Student: The target is coenzyme PQQ synthesis protein D from Sulfuracidifex: MDFNEMKERKPSKKGEFLDMAEDGQNFIIKLSDDKVFEVHPVAYYVWSLCDGNTSVETIVDKIEEEIKKEPEGSQSEITKDQLIEPVVTILNELEKASLIMF

The starting nanobody, numbered sequentially along its chain, is: QVQLVESGGGLAQAGGSLRLSCAASGRTLSSYRMAWFRQPPGKEREFVAAGGGSGYSTYYADSVKGRFTISRDNAKNTVYLQMNSLKPEDTAVYYCAARLEGLVVSLSEFDYWGQGTQVTVSS

Structure prediction before any mutation:
């Protein structure tokens, strides 16, 4: 699914946070006893925003705002347009894993 | 498609060591999450270790933690399982498994499996 197909959809997350991974960086999400996933921090944040009431376009907006809260290292001008493809990729991977539904 | 072939199994005494190898062909392992599983006699296949690649943590089953080490050599397209302080309970067929890496990675479902190698640990 590309951005134009998903931008107004309001994905709902599935599963629950179980723990941090052993290295302390990645997150563990449990969908069921036999379906457990290791999830990158950015993908976890996107997943956490999928509340069934937030459009994909708004998810991109929220991620842009979080980046702008970093006054030091993010002084380079990252734009909303540069965030679309990464977020779309993450949402498609989450849906493929059944961790969200569109 | 990736093909996986395990080797290095055999007979060991309790307290001994073995090193299992998993050679991959068809594709390089650099894009795959690798794991070892084992099937003890009369029991279901169980997880042993996963990881040994960049970008993902290494995990061990509690029963082998501190005794077994997973590693890989990308130049040789091979994954290893170093098994130290072997116990009779480690007797099993050991399988190498692979799955494509990604931002969201299953810890329990793998797409490619080797044929297995027998490890027997006598008391």
């Amino acid at each position: 699914m590309d951005f134009n197909e998903m931008k107004e959809r309001k994905p709902s997350k599935k599963g629950e946070f179980l723990d941090m991974a052993e290295d302390g960086q990645n997150f563990i999400i449990k969908l069921s006893d036999d379906k457990v996933f290791e999830v990158h921090p950015v993908a976890y944040y996107v997943w956490s925003l999928c509340d069934g009431n937030t459009s994909v376009e708004t998810i991109v907006d929220k991620i842009e705002e979080e980046i702008k809260k970093e006054p030091e290292g993010s002084q380079s001008e990252i734009t909303k347009d540069q965030l679309i493809e990464p977020v779309v990729t993450i949402l498609n991977e989450l849906e493929k894993a059944s961790l969200i539904m569109f | 498609q990736v093909q996986l072939v395990e080797s290095g199994g055999g007979l060991a005494q309790a307290g001994g060591s073995l090193r299992l190898s998993c050679a991959a062909s068809g594709r390089t392992l650099s894009s795959y999450r690798m794991a070892w599983f084992r099937q003890p006699p009369g029991k279901e296949r169980e997880f042993v270790a996963a990881g040994g690649g960049s970008g993902y943590s290494t995990y061990y089953a509690d029963s082998v933690k501190g005794r077994f080490t997973i590693s890989r050599d990308n130049a040789k397209n091979t994954v290893y399982l170093q098994m130290n302080s072997l116990k009779p309970e480690d007797t099993a067929v050991y399988y190498c498994a692979a799955r494509l890496e990604g931002l969201v990675v299953s810890l329990s479902e793998f797409d490619y499996w080797g044929q297995g190698t027998q490890v027997t640990v006598s008391s």

Tutor: All structures and binding effects here are computed, not measured.

Student: The first round combines binder replacements Thr58Asn, Gly102Ser and Ser106Thr. Thr58 grazes the target's Glu22, Gly102 grazes Glu93, and Ser106 rests on Phe37. Would binding stay the same?

Tutor: No, it is predicted to decrease. No reliable pose emerges, and no single replacement can be blamed.

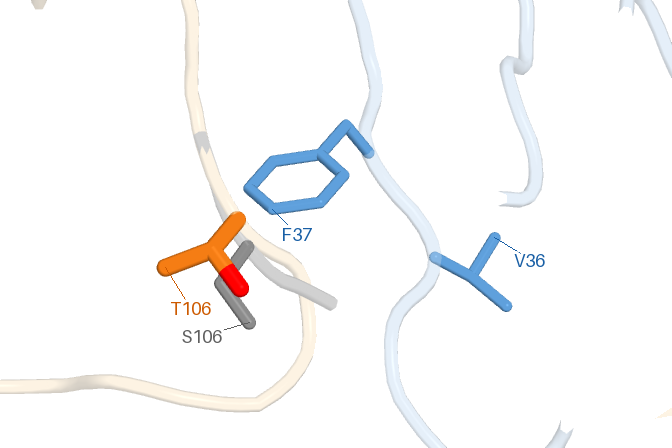
Ser106Thr near target Val36 and Phe37, with the old side chain gray, the new one orange and target residues blue. These views use one predicted model apiece and draw its polar contacts as dashes; a bond that most other predictions lack is treated as absent in the text.

Student: Next come Gly55Gln, at a CDR2 position without steady contact, and Val105Lys in CDR3, where the backbone hydrogen-bonds to the target's Glu38. How is the favourability of binding affected?

Tutor: It goes down in the prediction, and the pose is uncertain. Lysine may suit strand pairing less than valine, but it isn't tested alone.

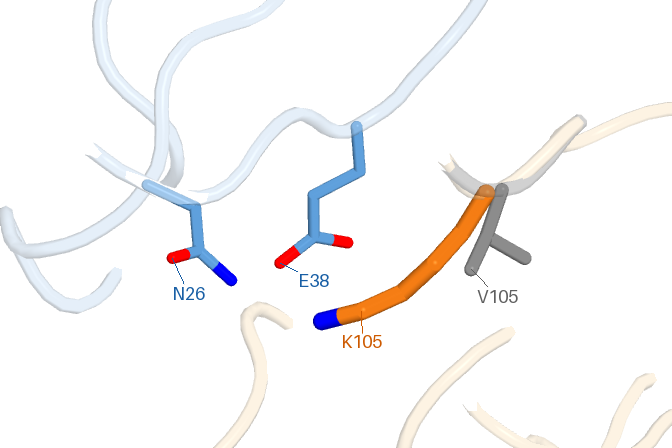
Val105Lys with target Asn26 and Glu38.

Student: Would Gly102Arg with Val105Leu, at those positions beside target Glu93 and Glu38, beat the incumbent, still our starting design?

Tutor: Probably not; it is expected to fall short. Without a dependable pose, the cause stays unclear.

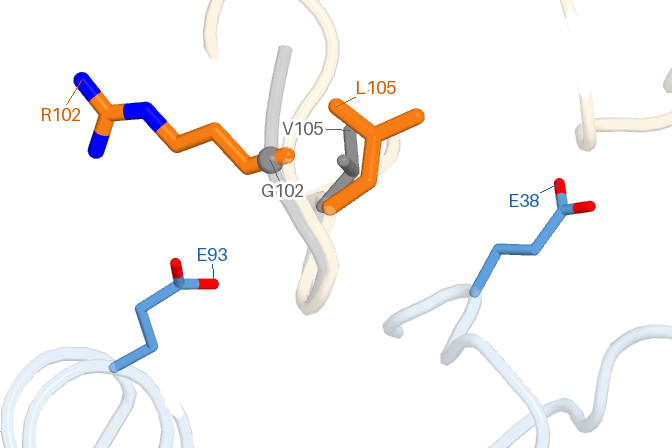
Val105Leu and Gly102Arg with target Glu38 and Glu93.

Student: Take Tyr56Arg, Val105Ile and Leu107Glu. Tyr56 brushes target Asn26 and Glu38, and Val105 pairs with Glu38. Leu107 pairs with Val36's backbone and packs against Val36, Phe37 and Glu38. Do these weaken the interaction?

Tutor: Yes, as modelled, again with no convincing pose. Glutamate on a partly hydrophobic patch beside Glu38 is a plausible culprit, though unproven.

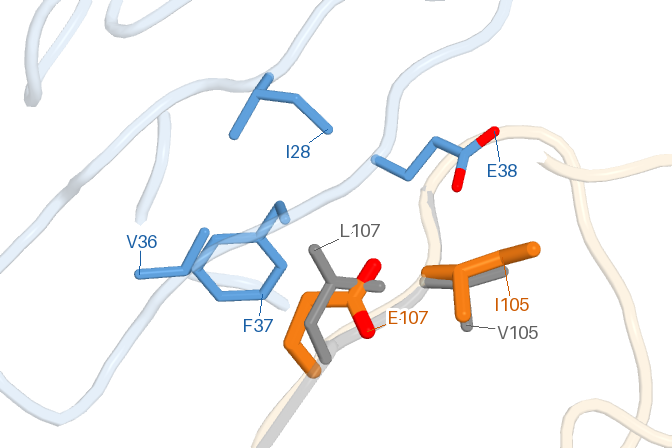
Leu107Glu and Val105Ile with target Ile28, Val36, Phe37 and Glu38.

Student: Tyr59 in CDR2 lightly touches the target's Ala21, Glu22 and Ile28. Should Tyr59Ile go into affinity maturation?

Tutor: It's optional; predicted binding is about the same. Isoleucine only grazes Glu38, apparently trading one marginal contact for another. The incumbent keeps tyrosine.

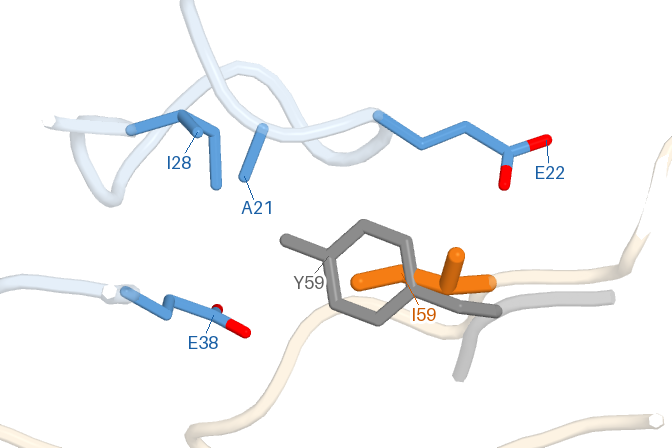
Tyr59Ile with target Ala21, Glu22, Ile28 and Glu38.

Student: Now Gly55Asp and Leu103Ile. Gly55 has no steady partner. Leu103 packs against target His40 and Ile90, with backbone hydrogen bonds to His40 and Glu93. Would binding remain the same?

Tutor: No, it is predicted to rise greatly, making this the incumbent. Asp55 brushes Asn26. Ile103 keeps its His40 and Ile90 contacts and packs against Glu93 instead of bonding to it. Binder Val104 also reaches Glu93, while Leu107 leaves Phe37. Isoleucine may fit the target's helix better, but the credit belongs to the pair.

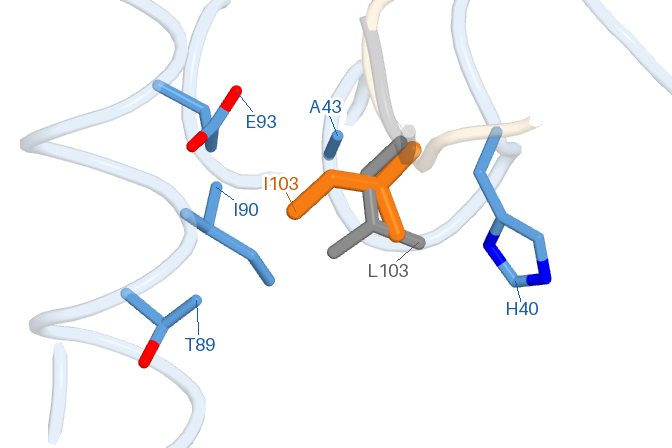
Leu103Ile with target His40, Ile90 and Glu93.

Student: Ser108 hydrogen-bonds to the backbone of target Asp34 and Val36. What does Ser108Pro do to the favourability of binding?

Tutor: It falls sharply in the prediction, leaving no trustworthy pose. Proline has neither a hydroxyl nor a backbone NH, so it probably cannot secure this end of CDR3.

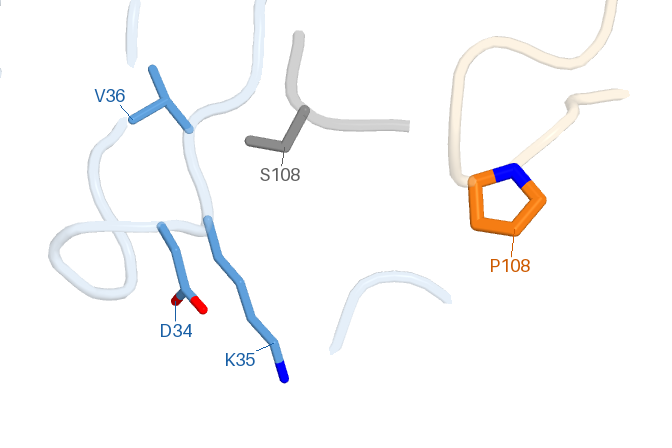
Ser108Pro laid onto the earlier design's pose, with target Asp34, Lys35 and Val36.

Student: Tyr59 now packs against the target's Ile28. Would Tyr59Leu beat the incumbent?

Tutor: Probably not; it is expected to fall far short. Leucine finds no steady contact. Binder Thr58 and Tyr60 lose Glu22, and Ser108 loses its Val36 bond, though Leu107 regains Phe37. Tyrosine seems to support CDR2 now, unlike when it was peripheral and isoleucine was tolerated.

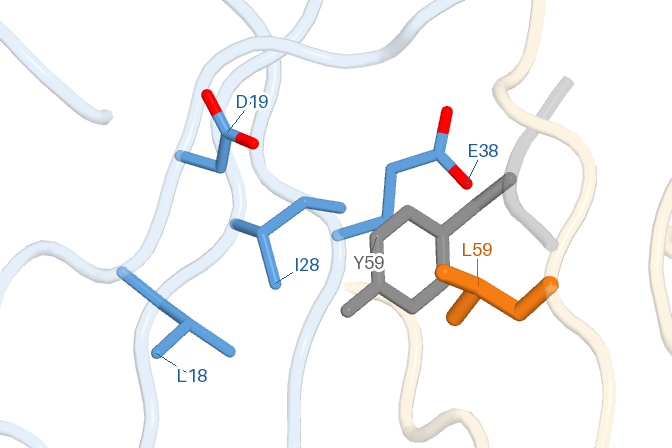
Tyr59Leu with target Asp19, Ile28 and Glu38.

Student: Thr58 hydrogen-bonds to the backbone of target Glu22, including through its own backbone. Does Thr58Arg weaken the interaction?

Tutor: No, the modelled interaction tightens, and this becomes the incumbent. Arginine keeps the backbone pairing, lies against Asp23 and forms a salt bridge with it, while Leu107 recovers Phe37. A long, positive side chain likely suits this acidic loop.

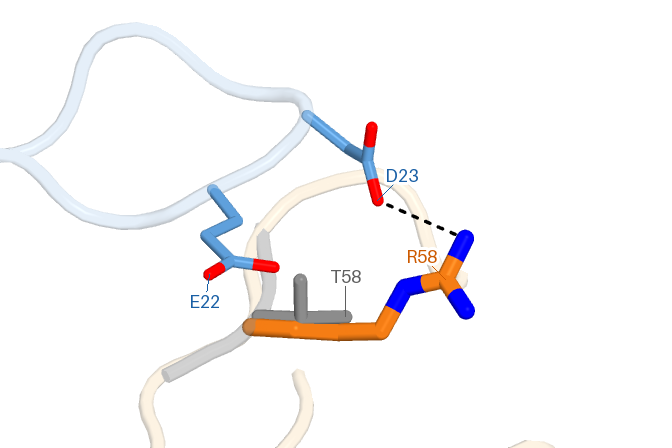
Thr58Arg with target Glu22 and Asp23.

Student: Tyr59 rests on target Asp19 and Ile28, and Ser106 on Phe37. Should Tyr59His and Ser106Ala be adopted?

Tutor: No; they seem to undermine predicted binding badly. Ala106 still meets Phe37, but His59 only skims Ile28. The binder's Arg58 and Lys65 lose their salt bridges to Asp23 and Asp19, and Leu107 loses Glu38. I suspect the smaller ring, though it isn't isolated.

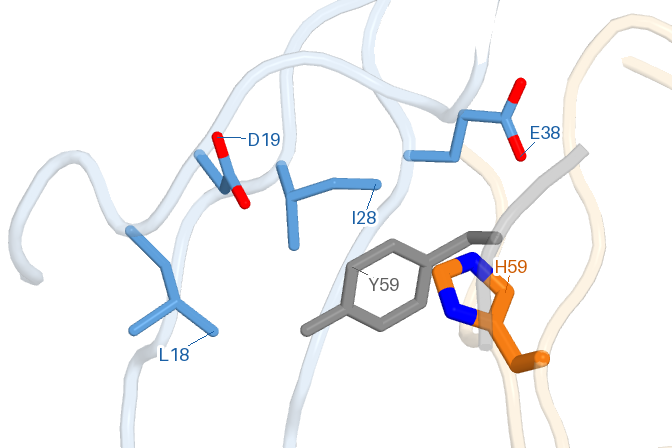
Tyr59His with target Asp19, Ile28 and Glu38.

Student: Consider Ser106Glu, Leu107Phe and Glu109Lys. Ser106 touches target Phe37, Leu107 covers Val36 through Glu38, and Glu109 has no steady contact. Would binding be unchanged?

Tutor: No, a large decrease is predicted. Glu106 keeps Phe37 and gains a salt bridge to Lys35, but Phe107 retains only Val36, and Lys109 finds no partner. Binder Arg58 loses its Glu22 pairing, and Tyr59 and Lys65 lose Asp19. Perhaps phenylalanine's bulk shifts the binder.

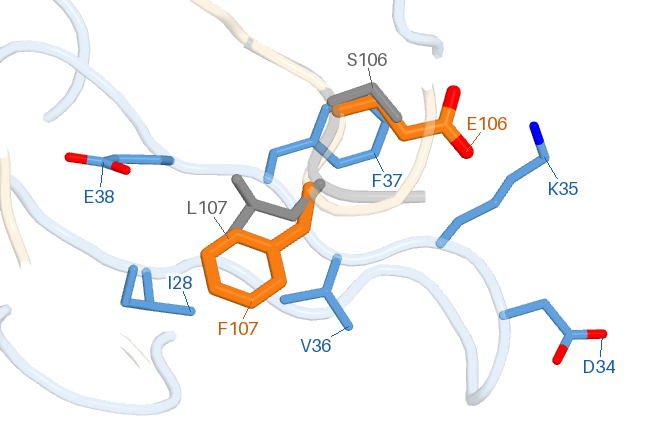
Leu107Phe and Ser106Glu with target Lys35, Val36, Phe37 and Glu38.

Student: With leucine spanning that same target stretch, how does Leu107Val alone affect the favourability of binding?

Tutor: It drops steeply in the model. Valine holds Val36 and Phe37 but misses Glu38. Binder Val104 gains Phe37, yet Tyr59 and Lys65 lose Asp19, and Ser108 loses its Asp34 bond. The shorter side chain may seat poorly in these surroundings.

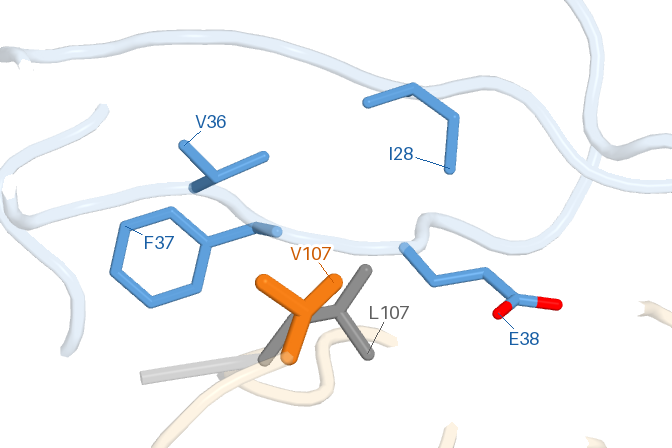
Leu107Val with target Val36, Phe37 and Glu38.

Student: Tyr56 only skims the target's Glu22, Asp23 and Gly24. Would Tyr56Gly outdo the incumbent?

Tutor: Most likely, yes, by the prediction, so it is carried forward. Glycine still brushes Glu22 and Asp23, and binder Val104 loses Glu93. The contacts don't explain the gain; glycine may let CDR2 turn more comfortably.

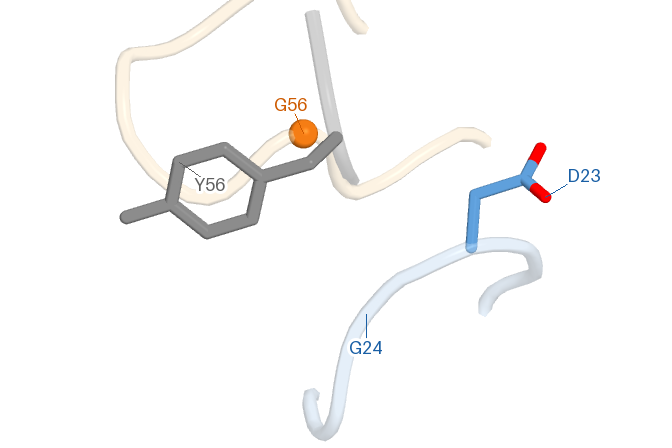
Tyr56Gly with target Asp23 and Gly24.

Student: Arg33 in CDR1 forms a salt bridge with target Glu38. Does Arg33Tyr weaken the interaction?

Tutor: Yes, it is predicted to. Tyrosine hydrogen-bonds to Glu38 and packs against it, which apparently doesn't make up for the lost charge pair in this design.

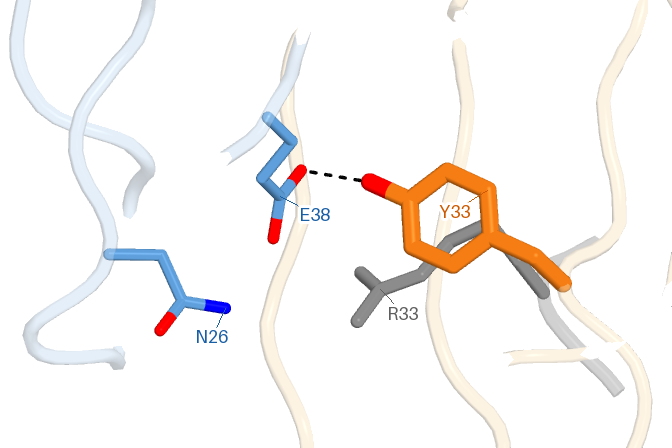
Arg33Tyr with target Asn26 and Glu38.

Student: Leu107 still lies across target Val36, Phe37 and Glu38. With Gly56 in place, is Leu107Val worth adopting?

Tutor: No; computed binding suffers heavily. Valine again misses Glu38. Binder Val104 gains Phe37 and Glu93, but Tyr59 loses Asp19 and Ser108 its Val36 bond, again suggesting poorer seating.

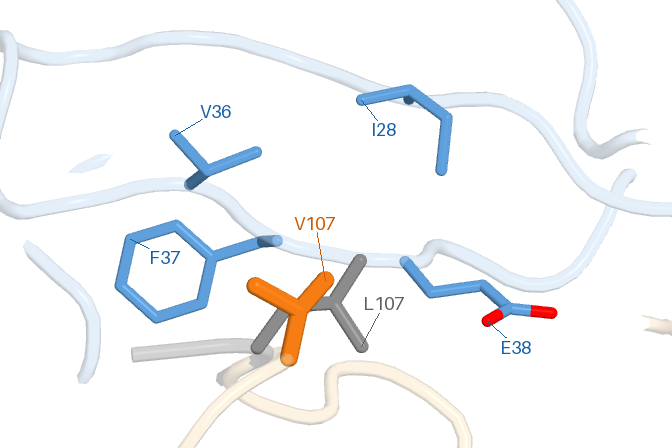
Leu107Val with target Ile28, Val36, Phe37 and Glu38.

Student: Now combine Leu29Ile, Arg33Tyr and Leu107Val. Leu29 in CDR1 has no steady contact, while Arg33 and Leu107 both meet target Glu38. Would binding stay the same?

Tutor: No, it is predicted to increase, and all are kept. Ile29 makes no steady contact, Tyr33 bonds to and packs against Glu38, and Val107 now reaches Glu38 as well as Val36 and Phe37. Binder Val105 adds packing on Glu38 and Val104 on Glu93, although Arg58 loses its salt bridge and Tyr59 loses Asp19. Tyr33 and Val107, each unfavourable alone, may fit together around Glu38, but Ile29 could also contribute.

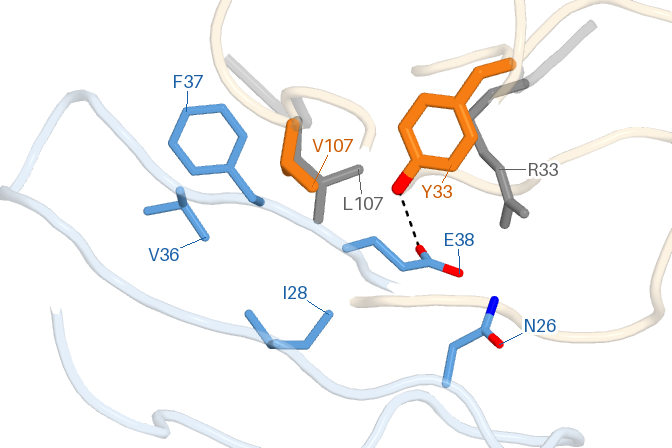
Leu107Val and Arg33Tyr with target Asn26, Val36, Phe37 and Glu38.

Student: Which design is best overall?

Tutor: That one, carrying Leu29Ile, Arg33Tyr, Gly55Asp, Tyr56Gly, Thr58Arg, Leu103Ile and Leu107Val. It has a confidently modelled interface and is predicted to bind far better than the start: QVQLVESGGGLAQAGGSLRLSCAASGRTISSYYMAWFRQPPGKEREFVAAGGGSDGSRYYADSVKGRFTISRDNAKNTVYLQMNSLKPEDTAVYYCAARLEGIVVSVSEFDYWGQGTQVTVSS

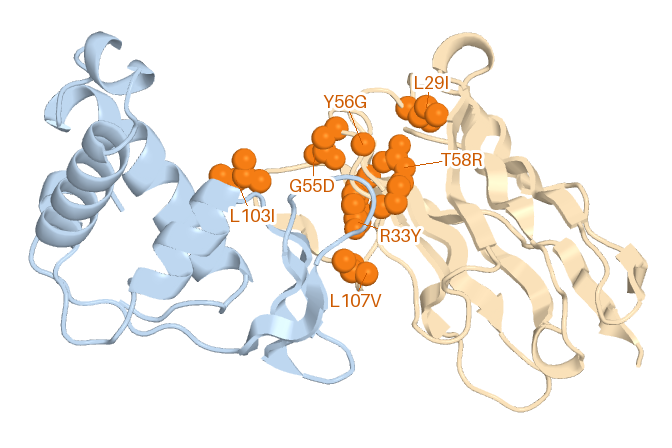
The final complex, target pale blue and binder pale orange, with side chains that differ from the start as orange spheres.

Student: What does this target want from a binder?

Tutor: The predictions favor a CDR3 that runs along the target's strand, with binder positions 103, 105 and 107 pairing backbones with His40, Glu38 and Val36. Branched hydrophobic side chains suit it: Ile103 against Ile90 and Glu93, Val104 against Val39 and Leu94, and valine at 105. Ser106 rests on Phe37, and Ser108 bonds to the backbone of Asp34 and Val36. Around Glu38, they favor Arg33 with Leu107 or, better, Tyr33 with Val107 alongside Ile29.

In CDR2 they favor glycine at 56, arginine at 58 beside the acidic loop, and tyrosine at 59 on Ile28, with framework Lys65 meeting Asp19. Asp55 bonds to Asn26, though it sits near the like-charged Glu38.

They disfavor proline at 108, leucine at 59, and changing 33 or 107 alone as tried here. Histidine at 59, glutamate or phenylalanine at 107, and replacements at 102 or 105 also merit caution, though these fare badly only in combinations, so their individual effects are unknown.